# Editing a minibinder against a sugar epimerase

Our target is the putative N-acetylmannosamine-6-phosphate 2-epimerase of Latilactobacillus sakei subsp. sakei: MKNNFLDKVKDRLIISCQALADEPLHSSFIMARMARAAYEAGASAIRANSVVDVQAIMDTVELPVIGLDKVDYSDAPIYITPTIKEMRGIAATGAAVVACDVTGRPRPHGEQLATIVETMRTEYPDTLLMADTASLDDVKEANRLGFDIIGTTMYGYTPATEGCNIADNDFEYLKQVLAMSKAPVIAEGKIDSPEKAVTALKLGCHSVVVGSSITRPQLIAKTYIDAVNEL

We start from this 73-residue minibinder: DDDDDDDDEDRRRFERLWRDFEDFLRNLSDDRDRNRDRWRFFQRNLEPFFRRFMTPEQRLAFNRAQRRFNRDI

Let's look at the site. The binder's second and third helices and its tail lie mainly against target loops, one running from Lys70 to Tyr79 and another from Thr153 to Glu162. All structures and outcomes here are computed; none of these binders has been made or assayed. We compare each variant with the parent, the best design so far.

## Phe50 to His, Arg64 to Lys, Arg71 to Asn

Editing Phe50 to His, Arg64 to Lys and Arg71 to Asn gives a poorer predicted binder. In the parent, Phe50 rests on target residues Ser74 to Pro77, Arg71 pairs with target Asp22, and Arg64 is peripheral. Losing either of the first two interactions might hurt, but the variant cannot be placed reliably.

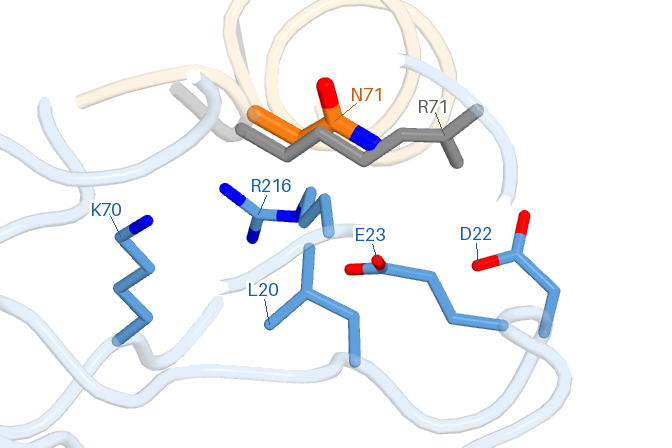
Arg71 to Asn, with the old side chain gray, the new one orange, and target residues, including Asp22 and Arg216, blue. Dashes in these pictures mark polar contacts in a single prediction; the description keeps to bonds found in a majority of the models.

## Arg44 to Trp, Asn63 to Tyr, Arg68 to Tyr

With Arg44 to Trp, Asn63 to Tyr and Arg68 to Tyr, predicted binding is reduced. The parent's Arg44 forms a salt bridge with target Glu162, Asn63 hydrogen-bonds to the target backbone, and Arg68 only grazes target Asp22. Bulky rings may disrupt these polar contacts, though the new arrangement is uncertain.

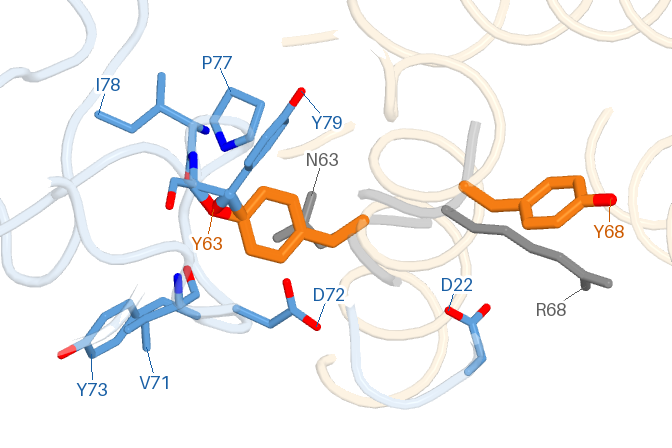
Asn63 to Tyr and Arg68 to Tyr, with target Asp22, Asp72 and Tyr73.

## Phe50 to Tyr, Asn70 to His

Phe50 to Tyr with Asn70 to His is expected to enhance affinity slightly. Tyr50, on helix 2, keeps an aromatic ring against target Pro77 and adds hydrogen bonds to the backbone of target Tyr73 and Ala76. In the tail, His70 trades a bond to target Tyr157's backbone for one to Tyr79, and touches both tyrosines. Either edit could be responsible; both carry forward.

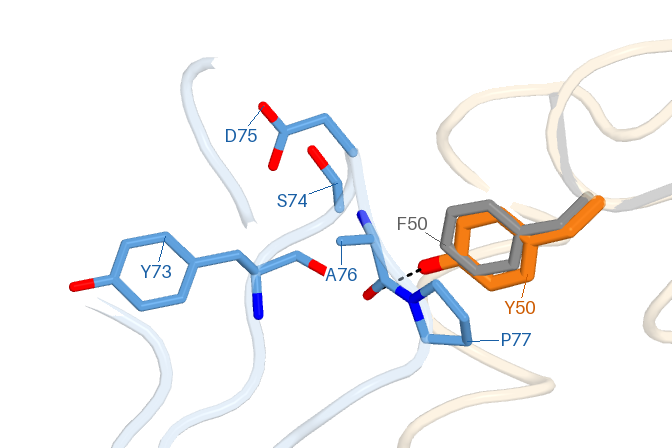
Phe50 to Tyr, with target Tyr73 through Pro77.

## His70 to Val

Change His70 to Val, and predicted affinity is far lower. No dependable bound structure emerges, but valine's short, nonpolar side chain cannot hydrogen-bond to target Tyr79, which may explain the loss.

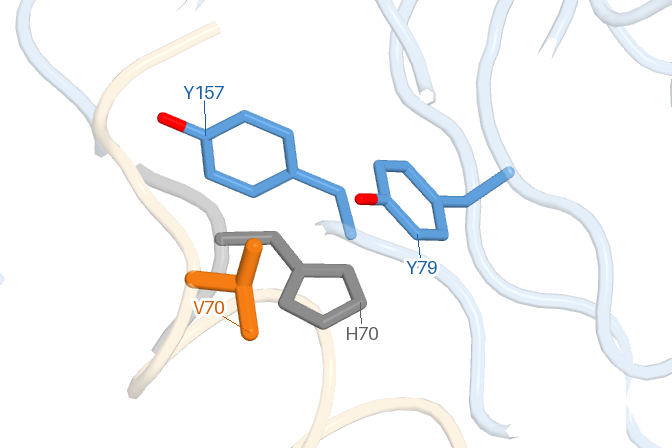
His70 to Val, with target Tyr79 and Tyr157.

## Tyr50 to Arg, Asn63 to Arg

Tyr50 to Arg plus Asn63 to Arg makes a much poorer predicted binder. Both parent residues bond to the backbone of target Tyr73. Long, charged arginines plausibly fit this close approach badly, although the variant's placement is unreliable.

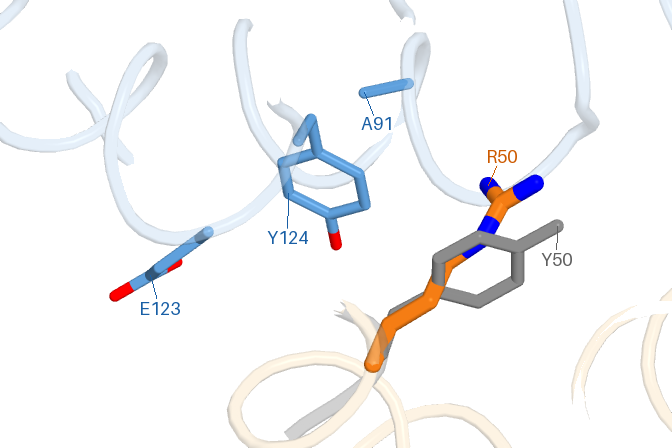
Tyr50 to Arg, with the old binder overlaid on the new pose, and target Ala91, Glu123 and Tyr124.

## Tyr50 to Leu, Ile73 to Gln

After Tyr50 to Leu and Ile73 to Gln, predicted binding is greatly reduced. Leucine lacks tyrosine's ring and hydroxyl, while polar glutamine replaces a hydrophobic residue nestled against target Thr153, Met154 and Tyr157. Either could matter, and we have no trustworthy structure to inspect.

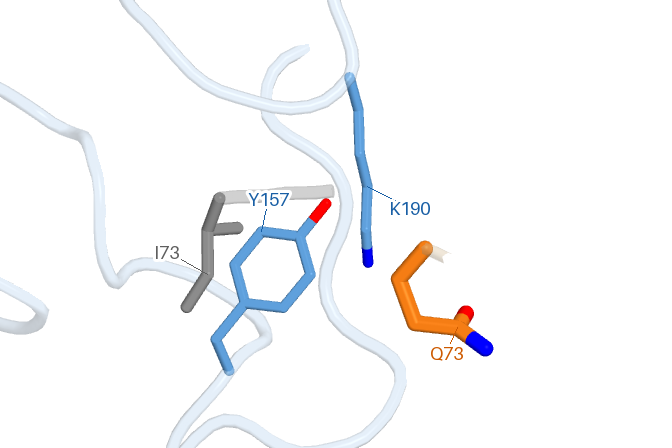
Ile73 to Gln, with the old binder overlaid on the new pose, and target Tyr157 and Lys190.

## Gln43 to Leu

With Gln43 to Leu, the modelled interface improves. This helix 2 position gives up a hydrogen bond to target Tyr157's backbone and now lies against Pro159 and Glu162. The proline ring probably suits a hydrophobic neighbour. Salt bridges shift too: binder Arg40 gains one, while Arg44 and Glu47 lose theirs. Leu43 joins the parent.

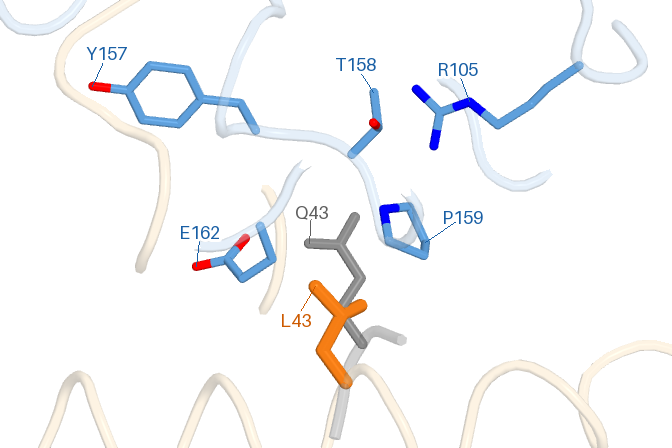
Gln43 to Leu, with target Tyr157, Pro159 and Glu162.

## Arg40 to Gly, Arg51 to Phe, Arg71 to Leu

Arg40 to Gly, Arg51 to Phe and Arg71 to Leu together yield far higher predicted affinity. Gly40 sacrifices the salt bridge to target Glu162 but removes a positive charge near target Lys190. Phe51 settles against target Pro77 and Pro106, where arginine made little contact. Leu71 loses a salt bridge to target Glu23 but still touches Leu20, Glu23 and Arg216, without putting a like charge beside the last.

Less repulsion and better hydrophobic contact are likely reasons, though we cannot separate the edits. All three carry forward.

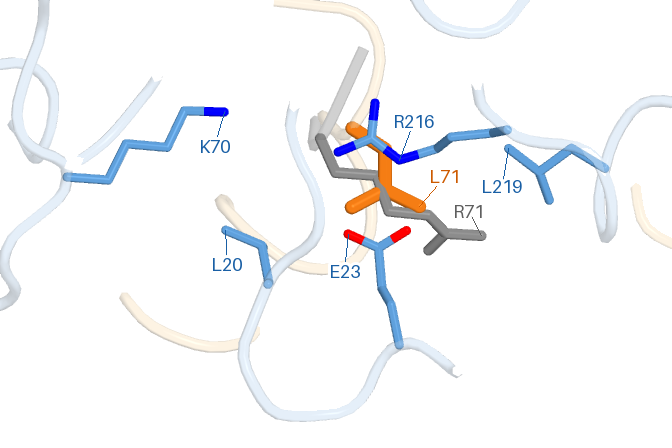
Arg71 to Leu, with target Leu20, Glu23 and Arg216.

## Arg32 to Phe, Arg36 to Ala

Arg32 to Phe and Arg36 to Ala leave predicted binding essentially unchanged. Phe32 still meets target Leu219 and also reaches Lys222, to no evident benefit. Position 36 has no consistent target contact either way. We keep the parent.

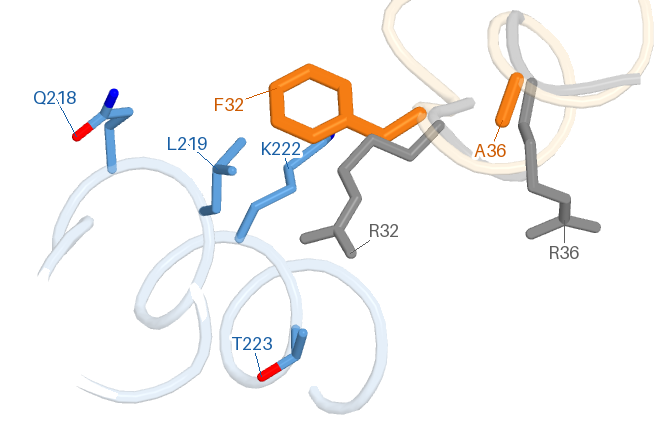
Arg32 to Phe and Arg36 to Ala, with target Leu219 and Lys222.

## His70 to Leu

His70 to Leu is expected to reduce affinity sharply. Leucine stays against target Tyr157 but loses the hydrogen bond to target Tyr79. Taken with valine, this suggests that hydrophobic contact alone is insufficient here.

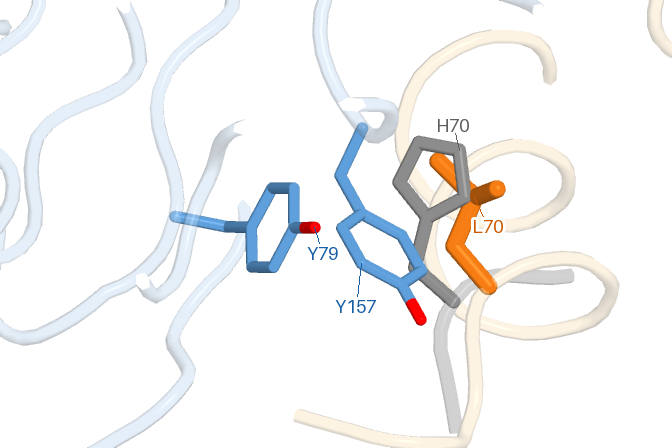
His70 to Leu, with target Tyr79 and Tyr157.

## Arg32 to Pro, Leu43 to Arg, Leu71 to Tyr

Combine Arg32 to Pro, Leu43 to Arg and Leu71 to Tyr, and the modelled interface deteriorates markedly. Arg43 gains bonds to the target backbone and a salt bridge to Glu162, but binder Arg44 loses its own bridge. Tyr71 leaves target Leu20 and Glu23 for Ser212 and Leu219. Pro32 still touches target Leu219 but may strain helix 2. We cannot single out a culprit.

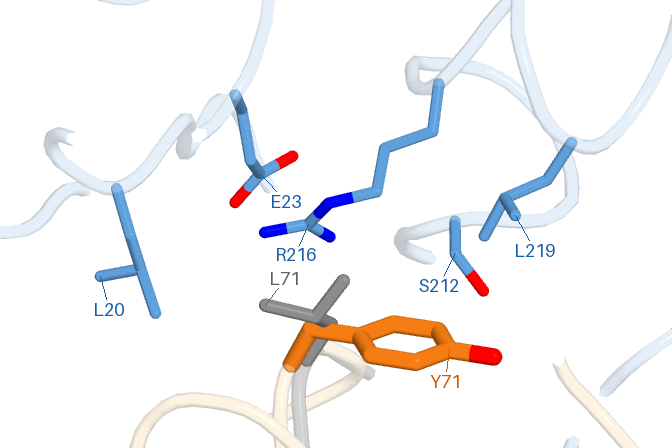
Leu71 to Tyr, with target Leu20, Ser212, Arg216 and Leu219.

## Tyr50 to Ile

Tyr50 to Ile alone produces a far poorer predicted binder. Isoleucine loses the bond to target Ala76's backbone and scarcely reaches Pro77. Tyrosine's reach, ring and hydroxyl appear well matched to this loop.

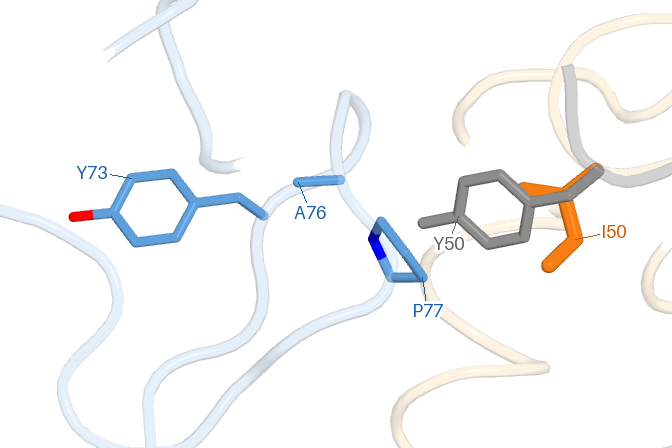
Tyr50 to Ile, with target Tyr73, Ala76 and Pro77.

## Arg44 to Asn, Asn63 to Leu, Arg67 to Asn

For Arg44 to Asn, Asn63 to Leu and Arg67 to Asn, predicted affinity is much lower. The neutral asparagines forfeit salt bridges to target Glu162 and Asp72, though Asn67 hydrogen-bonds to the latter. On helix 3, Leu63 keeps its packing but loses the bonds to the backbone of target Tyr73 and Ala76. Any of these polar losses could contribute.

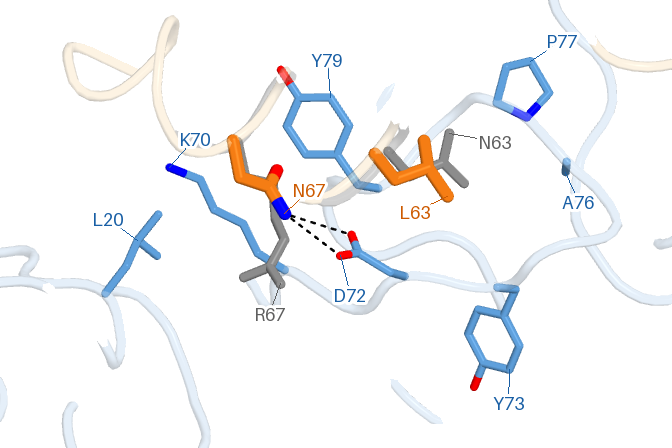
Asn63 to Leu and Arg67 to Asn, with target Asp72, Tyr73 and Ala76.

## Pro48 to Arg, His70 to Asn, Leu71 to Tyr

With Pro48 to Arg, His70 to Asn and Leu71 to Tyr, predicted binding is strongly reduced. Position 48 makes no lasting target contact, and Asn70 preserves histidine's interactions with target Tyr79 and Tyr157. Tyr71 again leaves target Leu20 and Glu23, making it a suspect, but the contacts don't settle the cause.

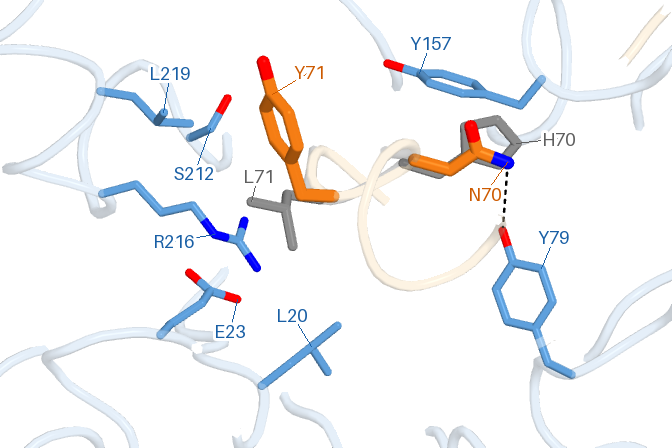
Leu71 to Tyr and His70 to Asn, with target Tyr79, Tyr157 and Arg216.

## Asp30 to Arg, Gly40 to Arg, Leu71 to Pro

Asp30 to Arg, Gly40 to Arg and Leu71 to Pro are expected to reduce affinity greatly. Position 30 loses its backbone bond to target Lys222. Arg40 regains a salt bridge to target Glu162 as binder Arg44 loses one. Pro71 keeps a backbone bond to target Arg216 but abandons Leu20 and Glu23. The losses presumably outweigh the gains.

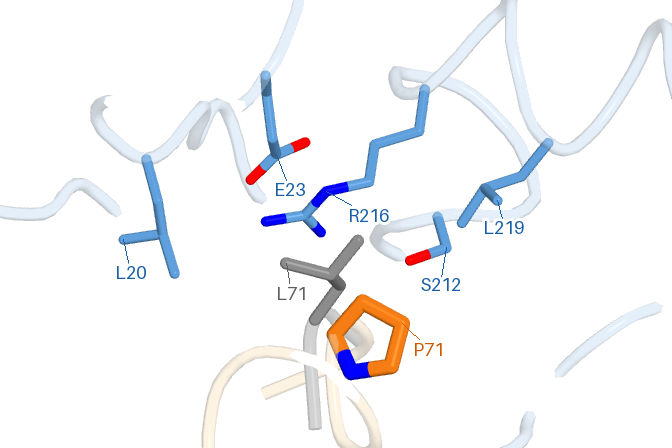
Leu71 to Pro, with target Leu20, Glu23 and Arg216.

## What this target wants

The best design overall, a far better predicted binder than the start, carries Gly40, Leu43, Tyr50, Phe51, His70 and Leu71: DDDDDDDDEDRRRFERLWRDFEDFLRNLSDDRDRNRDRWGFFLRNLEPFYFRFMTPEQRLAFNRAQRRFHLDI

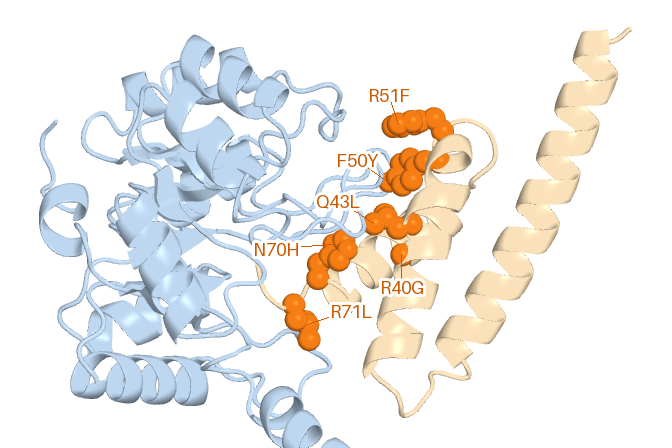
The final complex, with the target pale blue, the binder pale orange, and side chains that differ from the start as orange spheres.

The predictions most clearly favor three binder residues, each examined by a single edit: hydrophobic Leu43 against target Pro159, aromatic Tyr50 bonding to the target backbone beside Pro77, and polar His70 bonding to target Tyr79.

Combined edits give more tentative support to hydrophobic Phe51, Leu71 and Ile73 on the binder, to Asn63 for bonding to the target backbone, and to Arg44 and Arg67 opposite target Glu162 and Asp72.

The predictions disfavor aliphatic side chains at binder positions 50 and 70. Less certainly, they argue against tyrosine or proline at 71, and against positive charges beside target Lys190 and Arg216.